Nanobody mutations against the S1 motif domain of exoribonuclease 2

The target is the S1 motif domain of exoribonuclease 2 from Xenorhabdus bovienii.

Target sequence: DKTFSAEIVDITRGGLRIRLVDNGAIAFVPGSFLHAVRDELQCSQETGSVLIKGEAVHRLNDIINVRIEEVRMETRNIVARPV

Starting nanobody, numbered sequentially along the chain: EVQLVESGGGLVQTGGSLRLSCTASGSLSDFFNMGWYRQVPGTQYELVAGISNKLKTKYEDSVKGRFTISRDNAKNTLYLQMNSLKPEDTGMYYCAGEDVAIMDESWGQGTQVTVSS

In silico complex, binder last:
């Protein structure tokens, strides 16, 4: 499994929208891949931050490493997981 | 954009059962993880039950053994079977999921469950 560098380009209540550095592809990191306990996870579009138990763990424009979890060829939707 | 519509709520006596349904306007397969949330007015939303795209389930402690979440992609529907209902289970129940197509969560409008003594 290949690791990709990605920039966080948007933070939604549902997770992260990221851009892969090498090719510009847009992918989704679901909130469930960020933290197992949903009630402890806050993805704040307003502040551009992901909080786990109130502590910021990601911010807009951070570079993170991901692996591709799923590619849906019909729609070109990409789901990625932080490593 | 996929819309989620809940149904099956209502008034039921303590000890009774209800089955909630959540139907997607598009494909339920567009969702990664899904779940049922509930809210009593004036309180925060709490996750009642969740189910992954690989059908792994999890439950809030207070509903374990009484509630069952299931996901039927062929029928495009998420279910919550609620047995042995208690007055504490009263609330507005929402279906929600991680919508891959919009890269965000999608929520339904909610269905009211009221459990009387």
């Amino acid at each position: 499994d290949k690791t990709f560098s990605a920039e966080i380009v948007d933070i939604t209540r549902g997770g992260l929208r990221i851009r892969l550095v090498d090719n510009g592809a847009i992918a989704f990191v679901p909130g469930s891949f960020l933290h197992a306990v949903r009630d402890e996870l806050q993805c704040s579009q307003e502040t551009g931050s992901v909080l786990i138990k109130g502590e910021a763990v990601h911010r807009l424009n951070d570079i993170i490493n991901v692996r591709i979890e799923e590619v849906r060829m019909e729609t070109r939707n990409i789901v990625a997981r932080p490593v | 954009e996929v819309q989620l519509v809940e149904s099956g709520g209502g008034l039921v006596q303590t000890g009774g059962s209800l089955r909630l349904s959540c139907t997607a306007s598009g494909s339920l397969s567009d969702f990664f993880n899904m779940g049922w949330y509930r809210q009593v007015p004036g309180t925060q939303y709490e996750l009642v039950a969740g189910i992954s795209n690989k059908l792994k389930t999890k439950y809030e402690d207070s509903v374990k053994g009484r509630f069952t979440i299931s996901r039927d992609n062929a029928k495009n529907t998420l279910y919550l079977q609620m047995n042995s209902l208690k007055p504490e289970d009263t609330g507005m129940y929402y279906c929600a999921g991680e919508d891959v197509a919009i890269m965000d969560e999608s929520w339904g409008q909610g269905t009211q469950v009221t459990v009387s003594s």

All structures and binding effects here are computed, not measured.

The first trial is D104P in the nanobody's CDR3, and predicted affinity falls sharply. Asp104 rests against the target's Thr12 and hydrogen bonds to both that residue and the backbone of Gly14. Proline has no polar side chain and restricts the loop, either of which could matter, but the variant cannot be placed reliably on the target. The starting design remains the current lead.

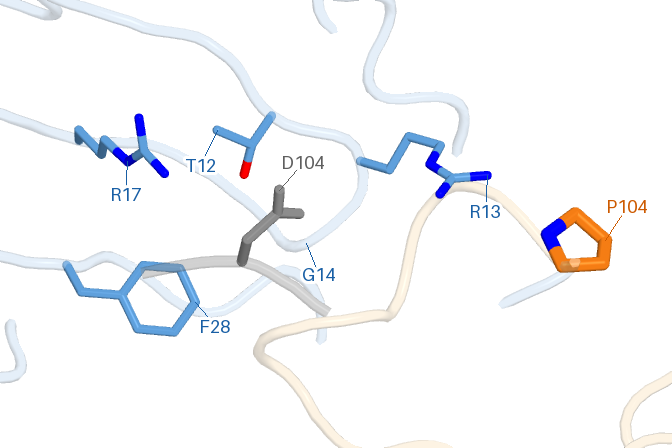
D104P laid onto the earlier pose near target Thr12, Gly14 and Arg17, with the old side chain gray, the new one orange and target residues blue. Each close-up shows one of several predicted models, with close polar atoms joined by dashes; the description keeps to bonds found in a majority of the models.

Next come N33F in CDR1 and I102R in CDR3, and predicted affinity rises. Position 33 trades a hydrogen bond to the target's Ser32 for packing against it, while position 102 keeps its backbone hydrogen bond to Arg17. Elsewhere, the binder's Lys54 gains a salt bridge with target Glu69, and its Glu98 adds contacts with Gly31 and Ser32. A snugger fit around Ser32 may help, though neither mutation is isolated. Both enter the current lead.

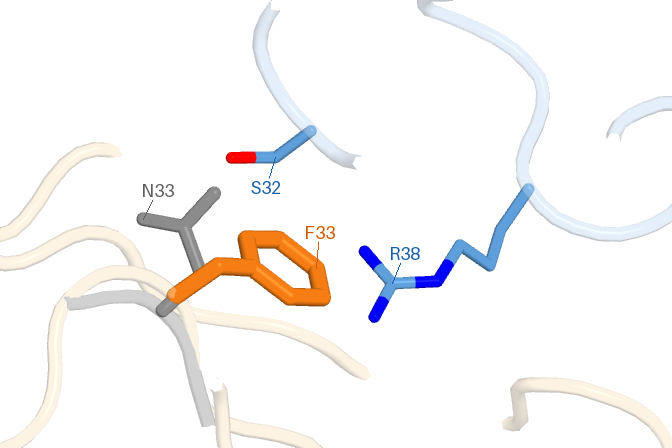
N33F beside target Ser32 and Arg38.

S29G in CDR1 together with R102G is strongly disfavored by the calculation. Both original residues hydrogen bond through their backbones, Ser29 to the target's Arg72 and Arg102 to its Arg17. Glycine could in principle do the same, so added loop flexibility is a plausible cost. No dependable binding geometry emerges, and the pair is dropped.

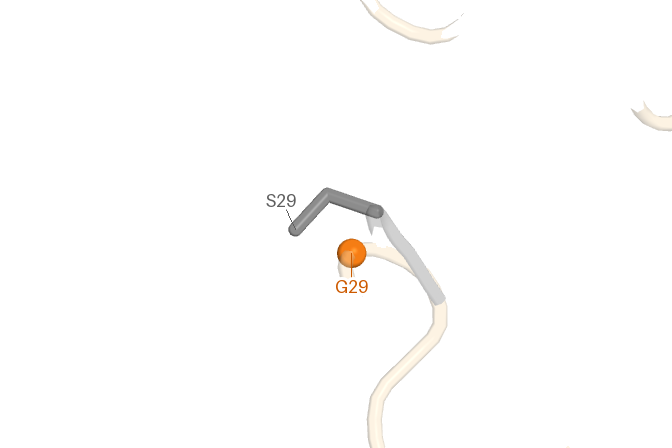
S29G, with no target residue near enough to draw.

With D104R, predicted affinity decreases. Arginine only grazes the target's Thr12, Gly14 and Phe28, giving up aspartate's hydrogen bond to Gly14. The binder's Arg102 and Met103 also lose backbone bonds to Arg17 and Thr12, respectively. A long, positive side chain probably fits poorly near the target's Arg13 and Arg17, so Asp104 stays.

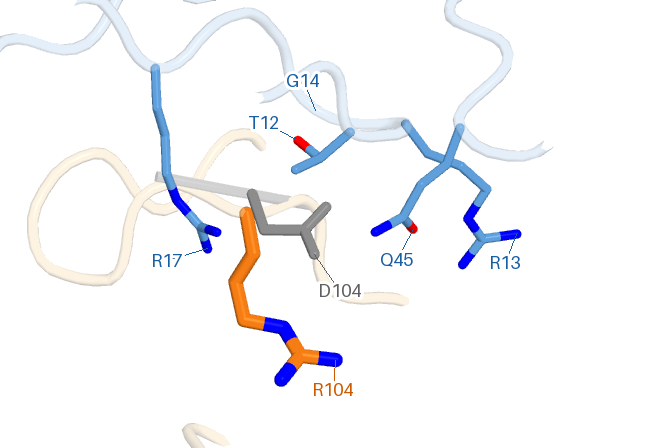
D104R among target Thr12, Arg13, Gly14 and Arg17.

The combination of D30N in CDR1 and K54V in CDR2 outperforms the current lead in silico. Position 30 only brushes the target's Arg72 before and after. Val54 has no persistent target contact, so the salt bridge to Glu69 is gone, as is the packing of binder Met103 against Ala27. These contacts do not explain the gain, but they suggest the salt bridge is dispensable. Both mutations are carried forward.

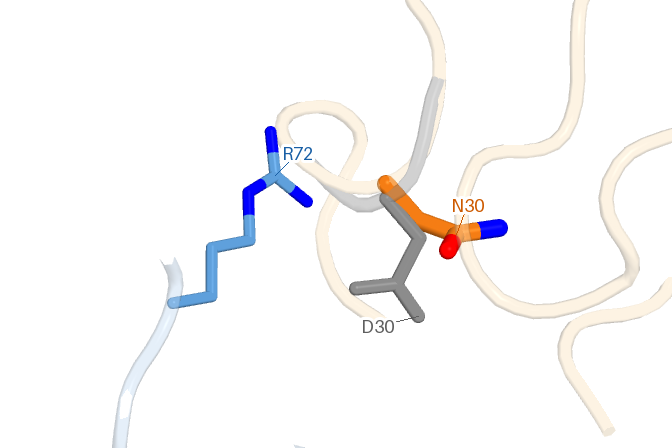
D30N next to target Arg72.

For D99Y in CDR3, the predicted effect is strongly negative. Asp99 makes only glancing contact with the target's Phe28, and an aromatic ring might seem a good way to extend it. Yet the model finds no settled placement for the variant. Aspartate may help shape the loop, and it is retained.

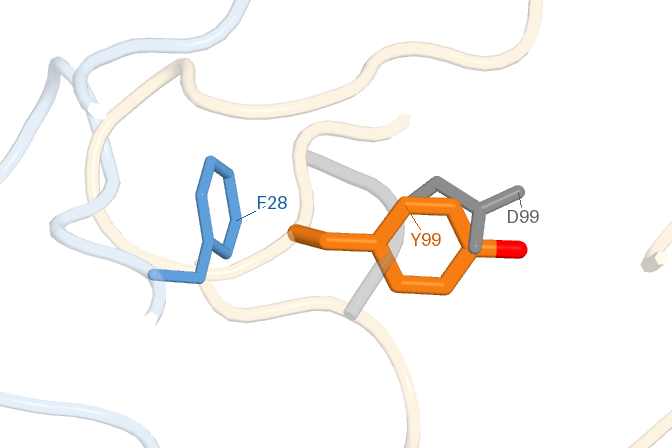
D99Y superimposed on the earlier pose, near target Phe28.

Pairing D99S with D104E also lowers predicted affinity steeply. Serine removes the charge at 99, while glutamate keeps it at 104 but reaches farther, perhaps too far for aspartate's hydrogen bonds to the target's Thr12 and Gly14. The modelled complex is too uncertain to read, either mutation could be responsible, and neither is kept.

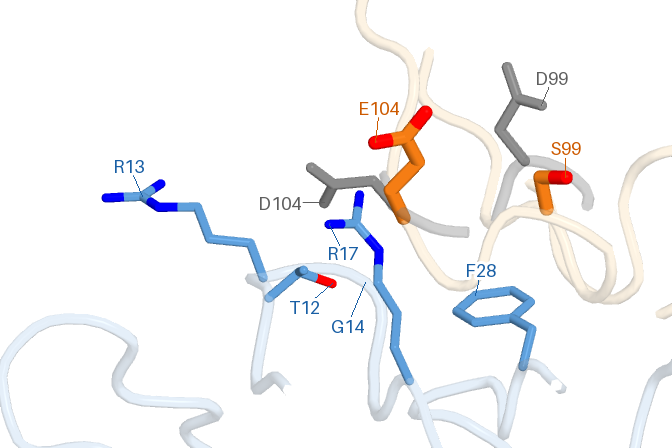
D104E and D99S overlaid on the earlier pose, with target Thr12, Gly14, Arg17 and Phe28.

F33I underperforms by a wide margin in silico. The binder's Phe33 lies against target Ser32, which isoleucine hardly reaches. Binder Glu98 loses its packing on Ser32 and its bond to the Gly31 backbone, and binder Lys58 loses its bond to Ala36. New contacts with the target's Asp39, Glu69 and Glu70 suggest a shifted fit. Hydrophobicity alone seems insufficient here, and the flat ring stays.

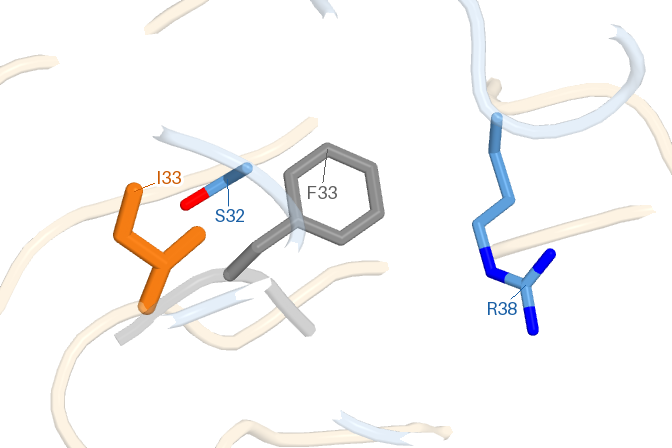
F33I facing target Ser32 and Arg38.

Predicted affinity drops heavily with M103V in CDR3. Met103 nestles against the target's Arg17, Ile26 and Phe28, while its backbone hydrogen bonds to Thr12 and Arg17. Short, branched valine probably cannot cover the surface that flexible methionine does, although the variant yields no trustworthy arrangement to check. The current lead is unchanged.

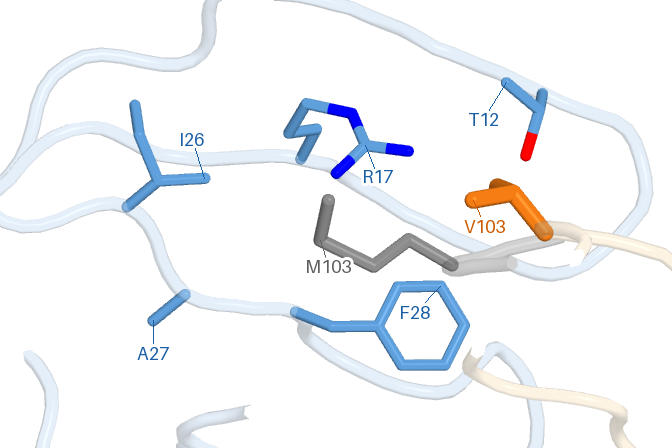
M103V with target Thr12, Arg17, Ile26 and Phe28.

K58Y in CDR2 leaves predicted affinity about the same. Lysine hydrogen bonds to the backbone of the target's Ala36, whereas tyrosine bonds to Asp39. One polar contact appears to substitute for the other, so the positive charge looks unnecessary. The current lead keeps Lys58.

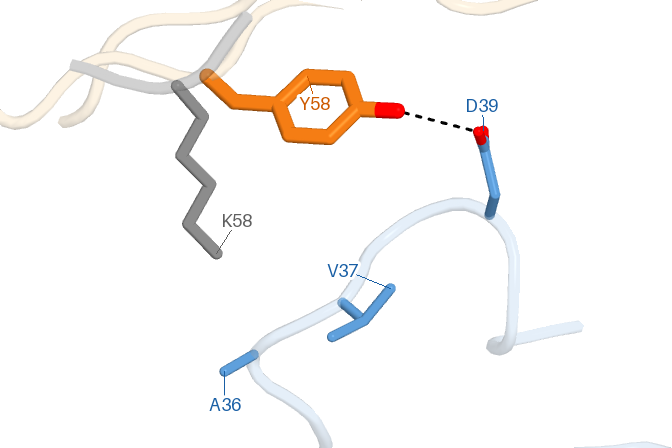
K58Y near target Ala36, Val37 and Asp39.

The calculation strongly disfavors F32S with F33V, both in CDR1. The binder's Phe32 covers a hydrophobic patch formed by the target's Pro30, Phe33 and Val79, while serine only skims Pro30, Glu70 and Arg72. Val33 loses steady contact altogether. As with F33I, the binder's bonds to the Gly31 and Ala36 backbones disappear, so position 33 could account for much of the loss. Both mutations are discarded.

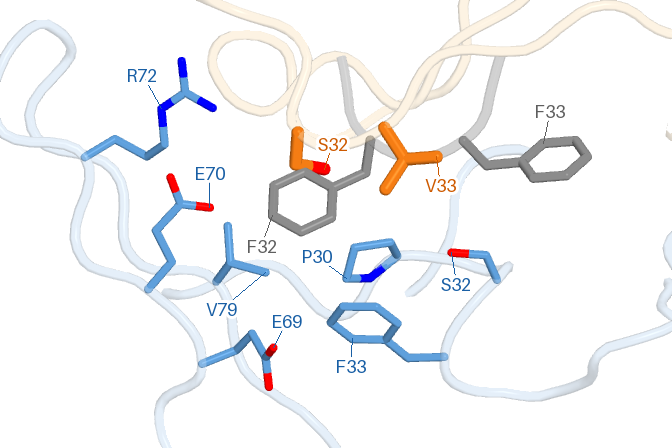
F32S and F33V with target Pro30, Ser32, Phe33 and Val79.

S29P produces a large fall in predicted affinity. The backbone hydrogen bond to the target's Arg72 survives, so the contacts offer no explanation. Proline may constrain CDR1 unfavorably, or the serine hydroxyl may support the loop. Ser29 remains.

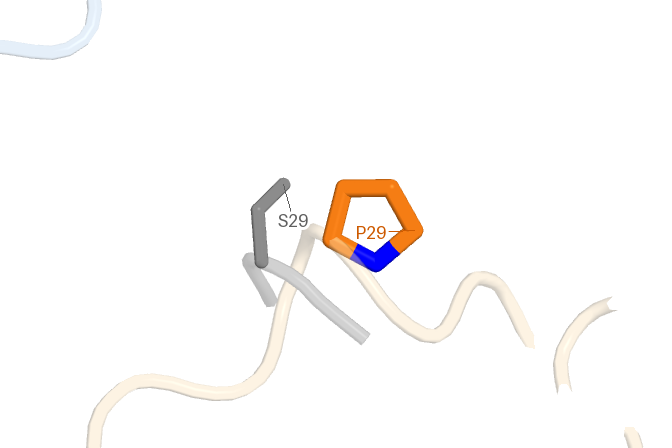
S29P, with no target residue within drawing range.

When S29D is combined with M103V, the predicted effect is again strongly negative. Aspartate might be expected to suit the target's Arg72, which bonds to the Ser29 backbone, but no credible complex is obtained. M103V alone already has a similar effect, so this trial says little about Asp29. Neither is adopted.

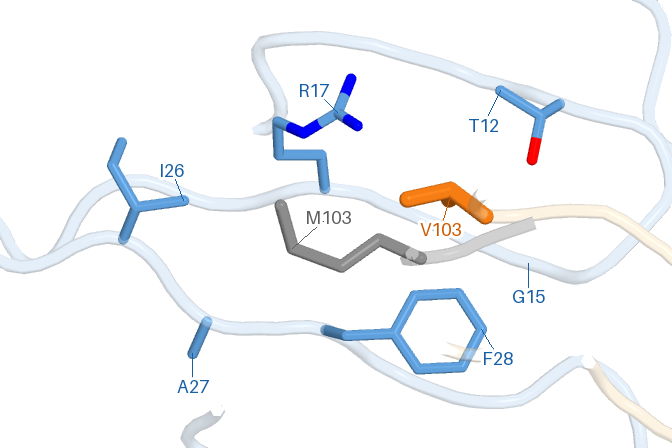
M103V alongside target Thr12, Arg17, Ile26 and Phe28.

R102I plus E105D, both in CDR3, underperforms in silico. Position 102 returns to isoleucine and still bonds through its backbone to the target's Arg17. Asp105 keeps the salt bridge to Arg38 but lies against Gly14 instead of Arg13. The binder's Glu98 also loses its bond to Gly31, and its Val100 loses contact with Arg72. The shorter acid may shift the loop, but the reversion could matter too. Arg102 and Glu105 stay.

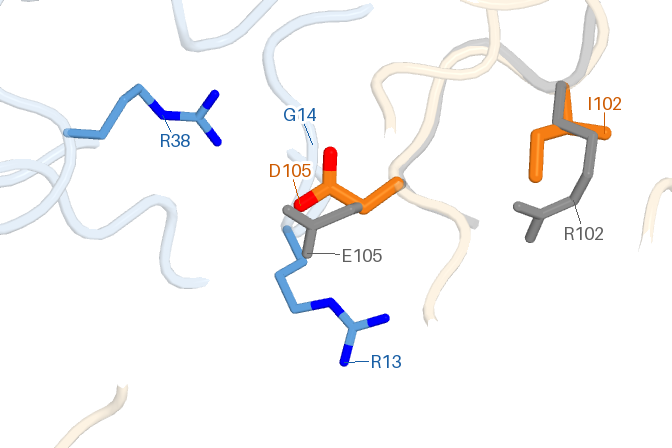
E105D and R102I with target Arg13, Gly14 and Arg38.

Predicted affinity decreases sharply with D99E. Both acids make only faint contact with the target's Phe28, but binder Met103 loses its backbone bond to Arg17 and binder Asp104 its bond to Thr12. New packing on the target's Ala27, Phe28 and Arg38 does not compensate. Together with D99Y, this suggests that Asp99 positions CDR3 in a way that charge alone cannot. It is retained.

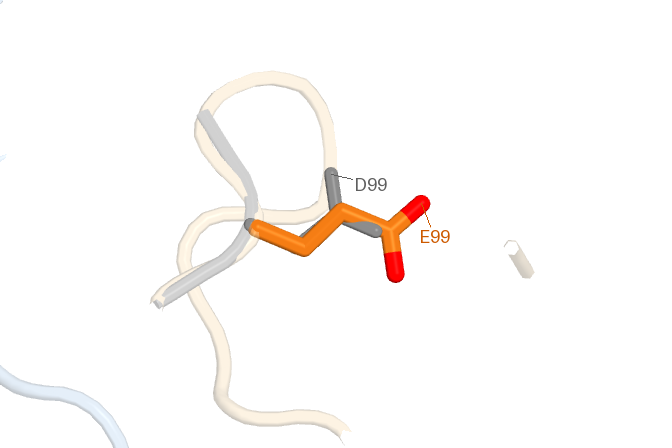
D99E, with no target residue close enough to show.

With F32I, predicted affinity increases. Isoleucine keeps the packing against the target's Pro30 and Phe33 but gives up Val79, while the binder's framework residue Leu47 gains a backbone hydrogen bond to Asp39. A smaller hydrophobic side chain may let the nanobody settle more comfortably while still covering the patch. This variant becomes the current lead.

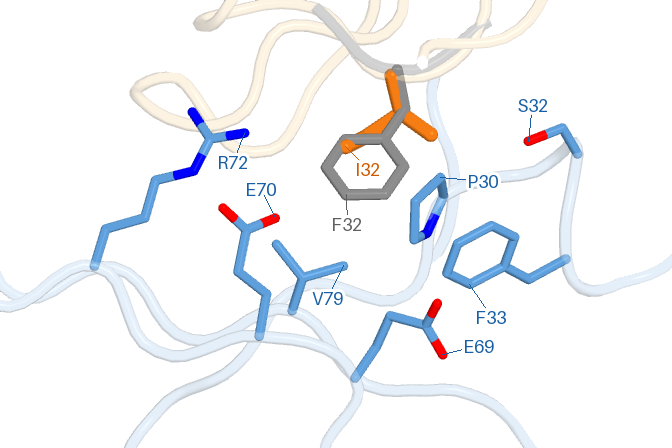
F32I against target Pro30, Phe33 and Val79.

E98D in CDR3 is heavily disfavored by the calculation. Glu98 contacts the target's Phe28, Pro30 and Ser32, hydrogen bonds to the Gly31 and Ser32 backbones and the Ser32 side chain, and forms a salt bridge with Arg38. Aspartate keeps only the Pro30 packing and the Ser32 side-chain bond, and binder Tyr37 also loses its bond to Arg38. The shorter acid apparently cannot span this site, so Glu98 stays.

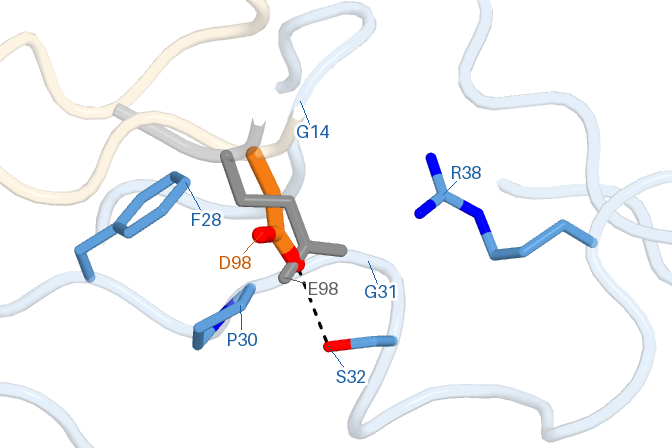
E98D with target Phe28, Pro30, Gly31, Ser32 and Arg38.

The best design overall carries D30N, F32I, N33F, K54V and I102R. Its modelled interface is confident, and it far outperforms the starting nanobody in silico.

Final sequence: EVQLVESGGGLVQTGGSLRLSCTASGSLSNFIFMGWYRQVPGTQYELVAGISNVLKTKYEDSVKGRFTISRDNAKNTLYLQMNSLKPEDTGMYYCAGEDVARMDESWGQGTQVTVSS

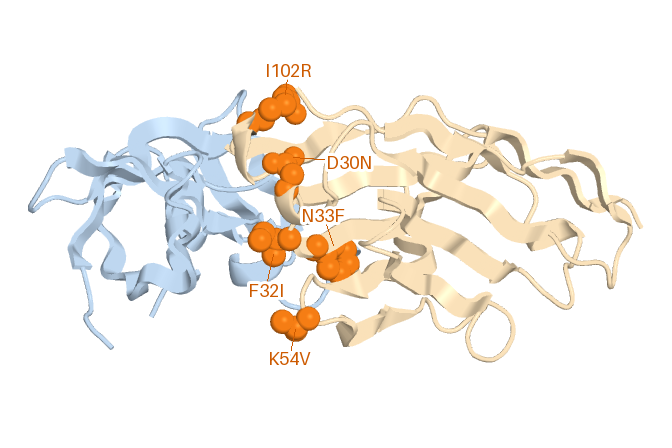
The whole final complex, with the target pale blue, the binder pale orange and side chains that differ from the start as orange spheres.

The predictions favor a binder whose CDR3 carries most of the interface. They call for glutamate at 98 to reach the target's Gly31, Ser32 and Arg38, a long, flexible methionine at 103 against Arg17, Ile26 and Phe28, and a short aspartate at 104 for Thr12 and Gly14. Aspartate is preferred at 99 despite its minimal contact. In the best model, the binder's Val100 rests against Arg72, Asn77 and Val79, and its Glu105 pairs with Arg13 and Arg38. Arg102 and Glu105 are reasonable to keep, though neither is tested alone.

In CDR1, the calculations prefer isoleucine at 32 over the target's Pro30 and Phe33, phenylalanine at 33 against the target's Ser32, and serine at 29. CDR2 looks more forgiving, accepting tyrosine at 58 and the loss of the salt bridge from 54. The predictions argue against proline at 29 or 104, arginine at 104, branched aliphatic residues at 33, valine at 103, and larger residues at 99. Even swaps between aspartate and glutamate carry large predicted costs at 98 and 99, so side-chain length deserves as much attention as charge.